# Fitting a minibinder to a helical surface of GrpE

This site on the nucleotide exchange factor GrpE from Actinomadura poses a problem of mixed chemistry. Its helices present a long strip of leucine, valine, isoleucine and methionine, bordered by both positive and negative charges. A binder has to cover the nonpolar strip while accommodating its charged edges.

Target sequence: MRDALRDLVGRLDREADRAAHRESVIDRLHEENQRLRRGEIEAMLEPVRAALYKVHDTLRQAAASPPEPERAARLLGDCANEVADALARTGTVRFEVEPGDPYDASRHRPVEAVPADDPDRAGTVLAVLSDGFENGGRVVRKAGVRVAKSVKSDARRRTERDDGHRRSAR

Starting binder, 79 residues: SSEEEEEEEKEEVKEVKKALREADEVYDELLGIIRRLKRESGFGSEEIKPIIKSLKARLAEIEKARKKIKEEVEELEEE

Predicted structure:
Amino acid sequence: MRDALRDLVGRLDREADRAAHRESVIDRLHEENQRLRRGEIEAMLEPVRAALYKVHDTLRQAAASPPEPERAARLLGDCANEVADALARTGTVRFEVEPGDPYDASRHRPVEAVPADDPDRAGTVLAVLSDGFENGGRVVRKAGVRVAKSVKSDARRRTERDDGHRRSAR
Amino acid sequence: SSEEEEEEEKEEVKEVKKALREADEVYDELLGIIRRLKRESGFGSEEIKPIIKSLKARLAEIEKARKKIKEEVEELEEE
Repeated sequence: MRDALRDLVGRLDREADRAAHRESVIDRLHEENQRLRRGEIEAMLEPVRAALYKVHDTLRQAAASPPEPERAARLLGDCANEVADALARTGTVRFEVEPGDPYDASRHRPVEAVPADDPDRAGTVLAVLSDGFENGGRVVRKAGVRVAKSVKSDARRRTERDDGHRRSAR
Repeated sequence: SSEEEEEEEKEEVKEVKKALREADEVYDELLGIIRRLKRESGFGSEEIKPIIKSLKARLAEIEKARKKIKEEVEELEEE
């Protein structure tokens, strides 16, 4: 009698704990396997998307500077939009950037930087040179933009310090 | 378990086959765009040639990617 029942219950408890741990490990392995598998499939389509980004850019740029004015621009633009639709079906959606938007390093790639005499324009998008693409808010390809940079600051930014051109706020 | 693993494998094959279909559709669509530009552009041939050449290069890249996806489908179906 006596301690044999207590020992059995103790072993059963330890086995239950080990079983729960194994199930937890199995669940994590399944989650990681699913992530890796989705990554492989995404990698298979990425070369297709890369080619489509290039086609889209070629068509959009040609539409903006067409050899024949209005008819050619519409045809090239329509074709670019068909490519954007194909990109959306394969997983990435074009997002809009407009002149005047604040520069955002997470969504914009600065292809060109132009000095701005107007301090209110520093750090803003002057033009969209190529469109950006995203999947559910995750940027897959940044928009190529022309940005206005501060005349006073060449390569350095002002976040570092403010020694004498500070506005007298209060 | 074993049932869950088998179901995950079937889902993987289905997802890769979907990727192959998407690549096929993209190929056909880009080919259609190239044909439309040749037919309807009204451009002089010198102005449209660089655009067509660029698009044909992208078509070849898509075909290469499509072939790799097709090979993966065939490999997975062999199990």

Every structure and binding effect here is computed rather than measured. The binder meets the site with two helices and their connecting loop. Residues belong to the binder unless marked as the target's.

## Variant 1

With glutamate 12 to arginine, glutamate 22 to leucine and arginine 58 to glycine, predicted affinity rises over the start. On the first helix, Arg12 replaces a like-charge encounter with a salt bridge to target Glu40, and Leu22 reaches target Arg89 as well as Thr90. On the second, Gly58 gives up packing but removes a positive charge beside target Lys54. Relief of repulsion plausibly helps, though no edit is isolated. All three carry forward.

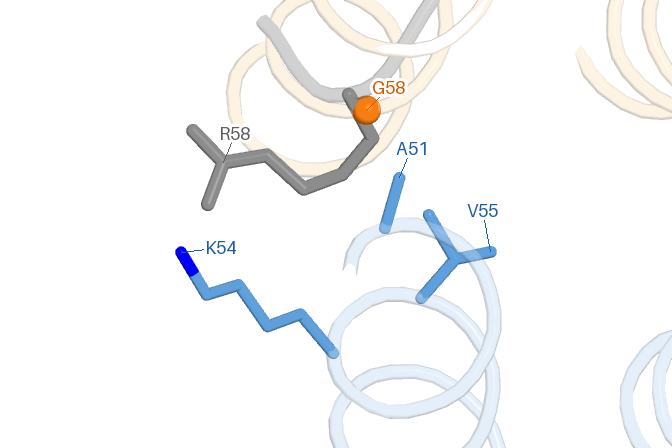
Arginine 58 to glycine, with the old side chain gray, the new residue orange and target Ala51, Lys54 and Val55 blue. Each close-up shows one of several predicted models, with close polar atoms joined by dashes; the text goes by what most predictions agree on, which may be fewer bonds.

## Variant 2

Given isoleucine 33 to methionine, glutamate 40 to lysine, glutamate 47 to valine and glutamate 61 to arginine, binding is expected to diminish relative to the best design so far. Met33 extends its packing, but loop residue 40 loses its backbone hydrogen bond to target Arg71. Arg61 also returns positive charge to the vicinity of target Lys54, a likely cost. The edits are dropped.

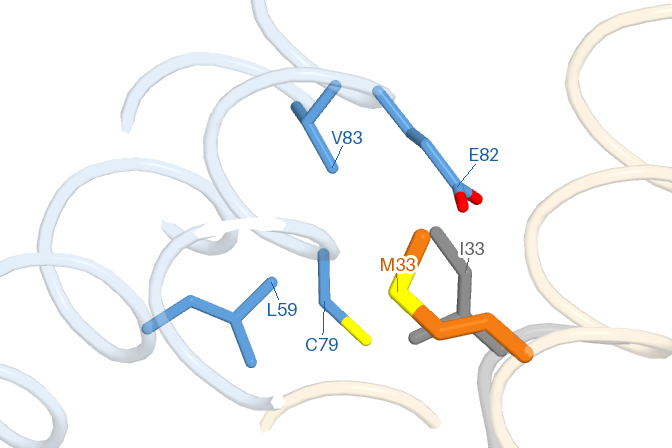
Isoleucine 33 to methionine, with target Leu59, Cys79, Glu82 and Val83.

## Variant 3

Once glutamate 4 to aspartate, arginine 12 to asparagine, alanine 23 to methionine and glutamate 40 to valine are made, the modelled interaction is severely undermined. Neutral Asn12 cannot keep the salt bridge to target Glu40, but the binder has no reliable placement, so contacts cannot establish a cause.

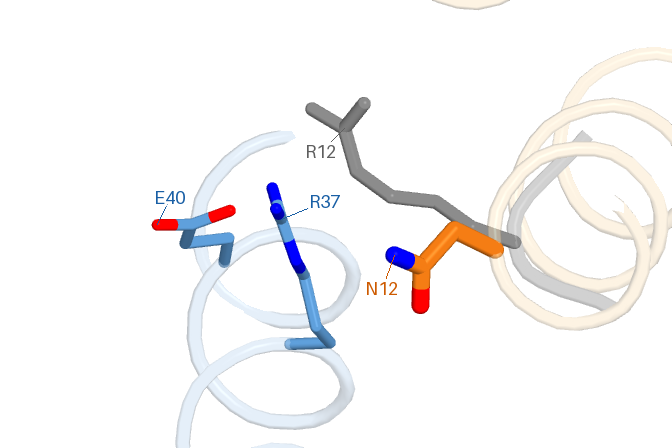
Arginine 12 to asparagine, with target Arg37 and Glu40.

## Variant 4

The variant with alanine 23 to leucine, arginine 36 to lysine and glutamate 61 to aspartate is predicted to be badly compromised. Lys36 keeps the salt bridge to target Glu82 but loses arginine's packing against target Leu75. Ala19, Val26 and Leu30 each lose a nonpolar contact, perhaps because the bulkier Leu23, resting on target Val48, shifts the first helix.

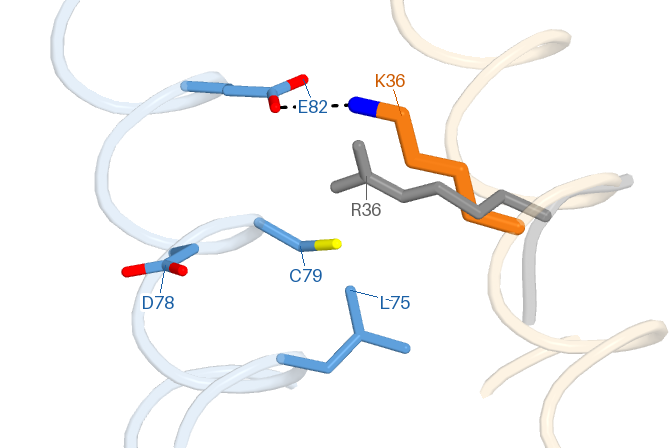
Arginine 36 to lysine, with target Leu75, Asp78, Cys79 and Glu82.

## Variant 5

For glutamate 29 to alanine, isoleucine 33 to lysine and phenylalanine 43 to histidine, the computed effect is strongly unfavorable. No dependable complex emerges. The edits remove the acid paired with target Arg89 and make the side chains facing target Cys79 and Ala72 polar, any of which might matter.

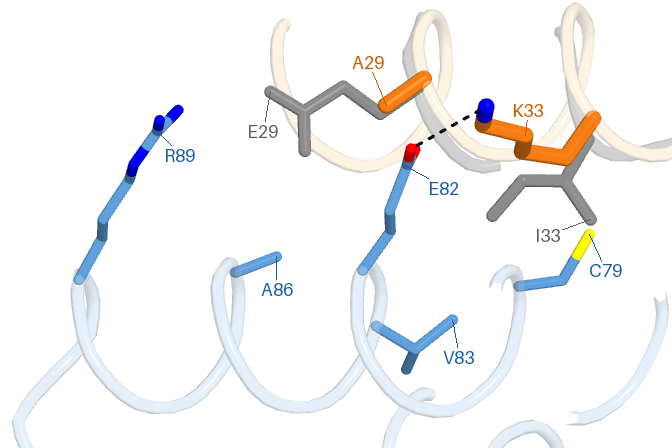
Isoleucine 33 to lysine and glutamate 29 to alanine, with target Cys79, Glu82 and Arg89.

## Variant 6

Leucine 22 to tyrosine, leucine 55 to lysine and isoleucine 69 to valine are together predicted to be sharply affinity-reducing. The binder's position becomes uncertain. In the best design so far, Leu55 lies against target Val55, Thr58 and Leu59, where burying a lysine would probably be costly.

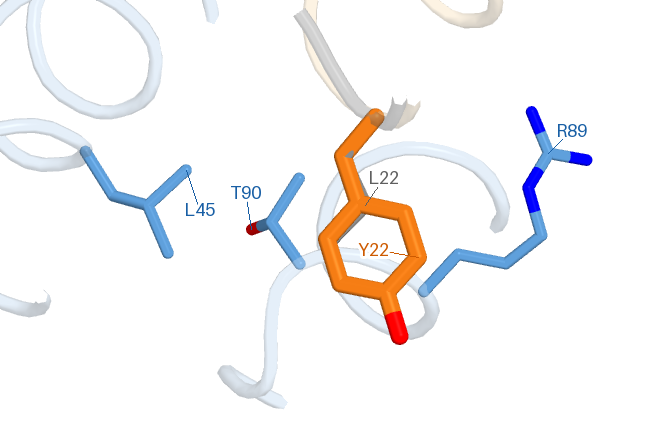
Leucine 22 to tyrosine, with target Leu45, Arg89 and Thr90.

## Variant 7

With arginine 12 to glutamine, valine 16 to phenylalanine, leucine 55 to arginine and glutamate 72 to aspartate, predicted affinity falls steeply. Position 55 again receives a charge, and Phe16 may crowd target Ile41 and Met44, where valine fits. Without a trustworthy structure, both remain conjectures.

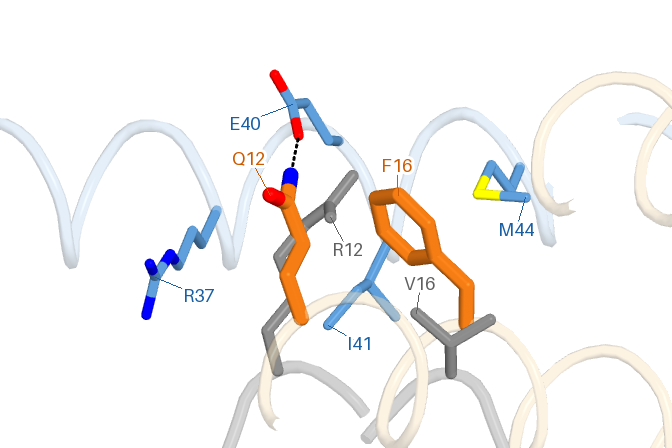
Valine 16 to phenylalanine and arginine 12 to glutamine, with target Arg37, Glu40, Ile41 and Met44.

## Variant 8

Given glutamate 11 to tyrosine, valine 26 to isoleucine, arginine 36 to proline and glutamate 40 to glutamine, greatly diminished binding is expected. Ile26 adds contact with target Ala86, but the salt bridge from position 36 to target Glu82 disappears, as does the loop's hydrogen bond to target Arg71. Proline, lacking a backbone amide hydrogen, may also distort the first helix.

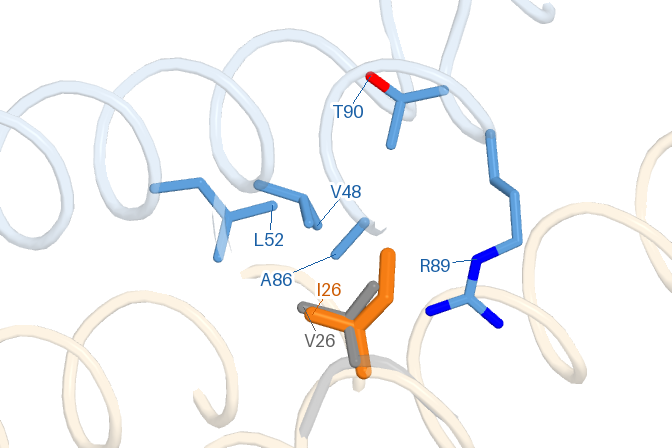
Valine 26 to isoleucine, with target Val48, Leu52 and Ala86.

## Variant 9

Once leucine 22 to isoleucine, leucine 30 to phenylalanine and glutamate 47 to phenylalanine are made, the modelled interaction weakens. All three new side chains touch more of the target, yet Val16 leaves target Ile41 and Ser54 loses its hydrogen bond to target Thr58. The rings may gain local packing at the expense of fit elsewhere. Variant 1 remains the best design so far.

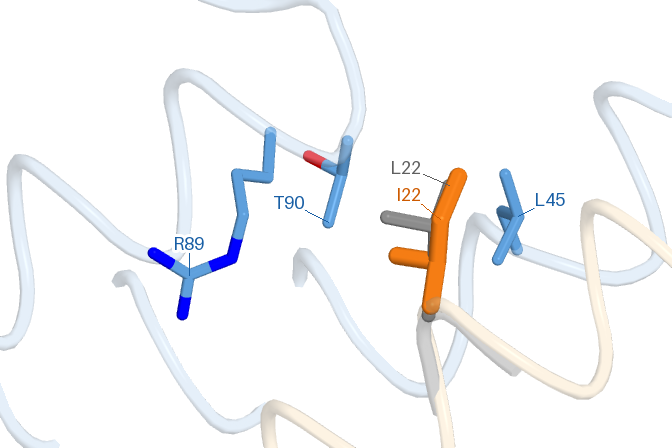
Leucine 22 to isoleucine, with target Leu45, Arg89 and Thr90.

## Variant 10

The variant with valine 16 to alanine, glutamate 47 to leucine, lysine 68 to proline and glutamate 72 to lysine is predicted to be an improved binder. Lys72 retains packing against target Met44 and forms a salt bridge with target Glu40, Arg12's former partner. Leu47 stays on target Pro67 while removing a negative charge near target Glu68, and the binder's own Glu40 gains a salt bridge to target Arg71.

Ala16 keeps target Ile41 but loses target Met44, which Pro68 only grazes. Better charge matching may outweigh the risk of proline in a helix. All four edits carry forward.

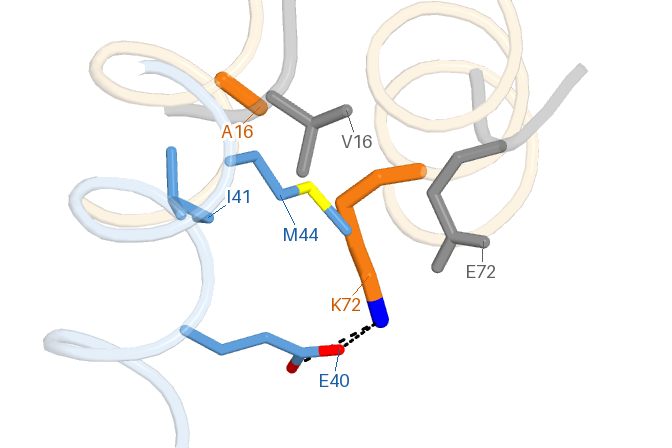
Glutamate 72 to lysine and valine 16 to alanine, with target Glu40, Ile41 and Met44.

## Variant 11

For glutamate 8 to glutamine, alanine 19 to tyrosine, leucine 30 to valine and isoleucine 51 to phenylalanine, the computed effect is strongly unfavorable. Gln8 forfeits a salt bridge to target Arg38, and the shorter Val30 no longer reaches target Leu52. Extra packing from the two aromatic rings apparently does not compensate.

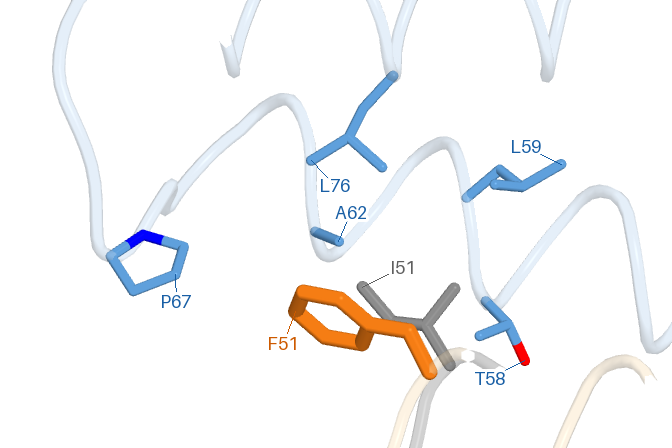
Isoleucine 51 to phenylalanine, with target Thr58, Ala62 and Pro67.

## Variant 12

Valine 13 to leucine, phenylalanine 43 to isoleucine and leucine 55 to isoleucine are predicted to be roughly affinity-neutral. Position 13 stays off the interface, Ile43 keeps target Ala72 and Leu76 while losing target Pro67 and Leu75, and Ile55 only brushes target Val55. Preserved nonpolar character may explain the tolerance. The edits are not retained.

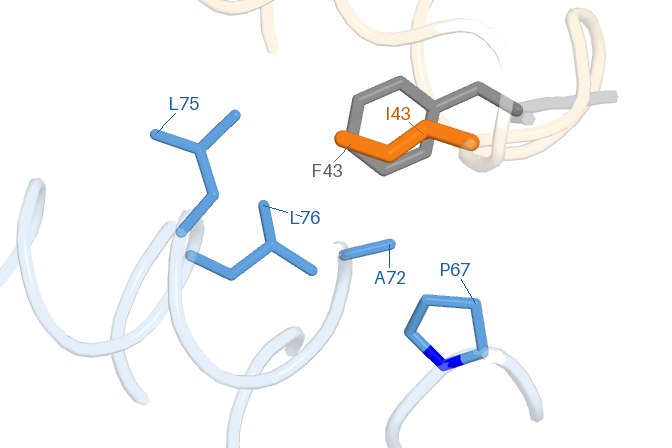
Phenylalanine 43 to isoleucine, with target Pro67, Ala72, Leu75 and Leu76.

## Variant 13

With alanine 19 to glutamate, isoleucine 33 to valine and phenylalanine 43 to glutamate, predicted affinity falls. Glu19 and Val33 keep their old partners, but Glu43 leaves the nonpolar patch that phenylalanine covers, and the loop's salt bridge to target Arg71 breaks. A carboxylate probably prefers water to this patch.

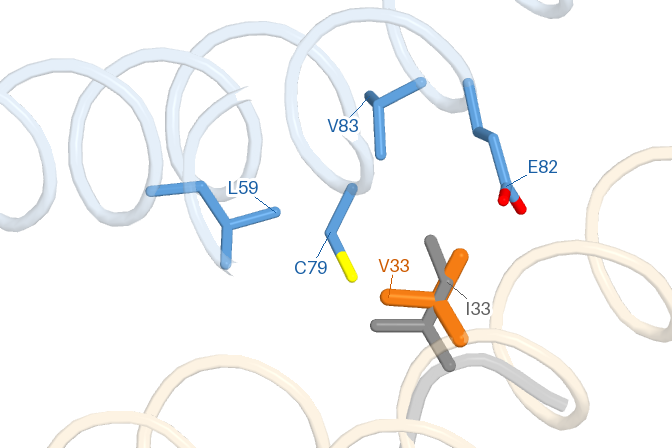
Isoleucine 33 to valine, with target Leu59, Cys79, Glu82 and Val83.

## Variant 14

Given leucine 22 to isoleucine, glutamate 25 to asparagine and glycine 58 to aspartate, diminished binding is expected. Ile22 trades target Arg89 for target Leu45 and Thr90, while Asn25 makes no lasting contact. Asp58 meets target Lys54 and Val55 without forming a salt bridge, and nearby Ser54 loses its hydrogen bond, possibly reflecting a disturbed fit.

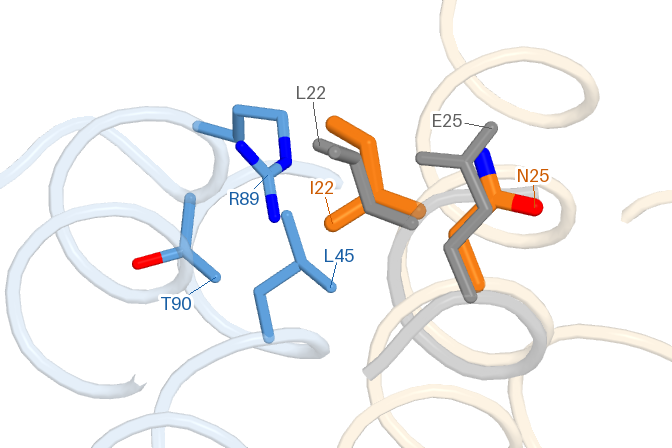
Leucine 22 to isoleucine and glutamate 25 to asparagine, with target Leu45, Arg89 and Thr90.

## Variant 15

Once leucine 22 to glutamate, glutamate 29 to tyrosine, phenylalanine 43 to valine and glutamate 79 to aspartate are made, the modelled interaction is severely undermined. Target Arg89 loses both Leu22's packing and Glu29's salt bridge. Val43, perhaps too short, disengages from the target, while position 79 remains outside the interface.

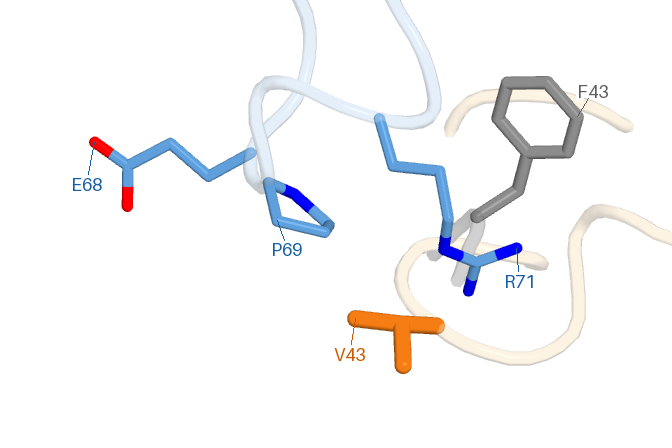
Phenylalanine 43 to valine, with the old binder overlaid on the new pose and target Glu68, Pro69 and Arg71 drawn.

## Variant 16

The variant with arginine 12 to glutamine, glutamate 15 to methionine and phenylalanine 43 to isoleucine is predicted to bind about as well as the best design so far. Gln12 removes a like charge near target Arg37 and hydrogen-bonds to target Gln34. Met15 extends from target Ile41 to target Arg38 and Glu42, while Ile43 again covers part of phenylalanine's patch. The edits are not retained.

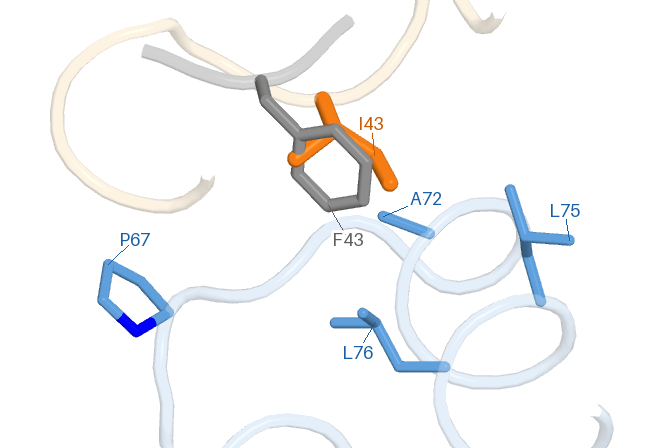
Phenylalanine 43 to isoleucine, with target Pro67, Ala72, Leu75 and Leu76.

## Variant 17

For glutamate 8 to isoleucine, serine 54 to aspartate and isoleucine 62 to tryptophan, the computed effect is strongly unfavorable. Ile8 and Asp54 still pack, but lose the salt bridge to target Arg38 and the hydrogen bond to target Thr58, respectively. Trp62 rests on target Val48 and may be too bulky there.

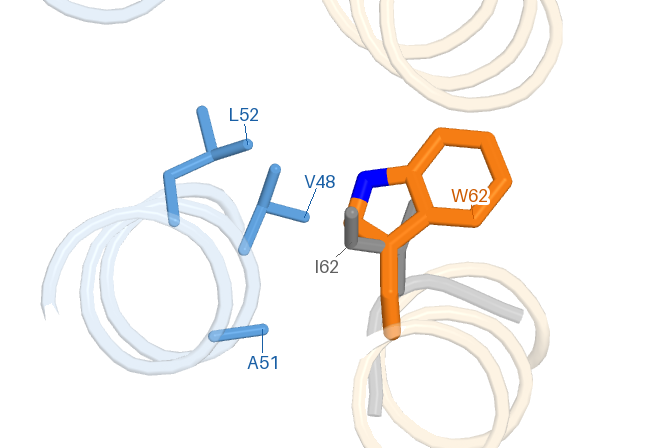
Isoleucine 62 to tryptophan, with target Val48, Ala51 and Leu52.

## Variant 18

Glutamate 25 to valine, leucine 30 to isoleucine, glutamate 61 to lysine and leucine 76 to histidine are predicted to be sharply affinity-reducing. Ile30 reshapes a side chain facing target Leu52 and Val55, and Lys61 could repel target Lys54. No reliable complex is available to test either explanation.

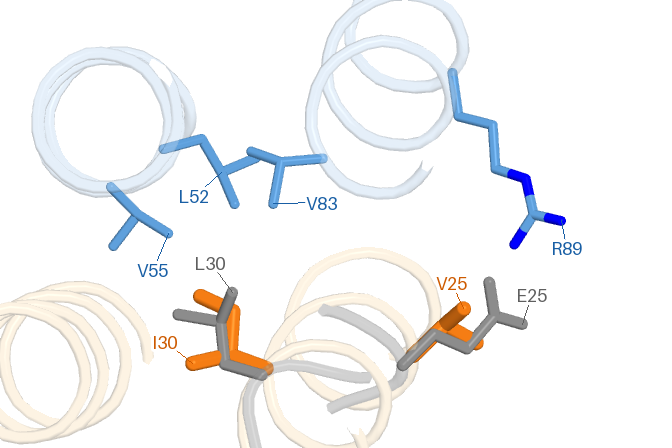
Leucine 30 to isoleucine and glutamate 25 to valine, with target Leu52, Val55, Val83 and Arg89.

## The overall best design

Variant 10, which includes the edits of variant 1, is the overall best. It is predicted to bind far better than the start, with a confidently modelled interface.

Final sequence: SSEEEEEEEKERVKEAKKALRLADEVYDELLGIIRRLKRESGFGSELIKPIIKSLKAGLAEIEKARKPIKEKVEELEEE

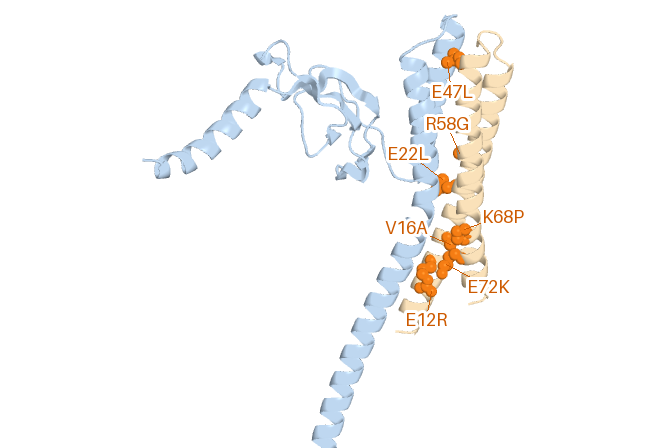
The final complex, with the target pale blue, the binder pale orange and side chains that differ from the start as orange spheres.

## What this target wants from a binder

The predictions favor a nonpolar face of small and medium side chains. Ala16 and Ala19 meet target Ile41 and Leu45, while Val26, Leu30 and Leu55 cover target Leu52 and Val55. Ile33, Leu37 and Ile69 meet target Cys79, Leu75 and Met44. Loop position 43 suits phenylalanine or isoleucine.

Around that face, they favor complementary polar partners: Glu8 for target Arg38, Glu29 (supported by Leu22) for target Arg89, Arg36 for target Glu82, Glu40 for target Arg71, Ser54 for target Thr58 and Lys72 for target Glu40.

They disfavor charge at positions 33, 43 and 55, like charges beside target Lys54 and Glu68, and added bulk that displaces existing contacts. Because every variant combines several edits, each of these preferences is an inference.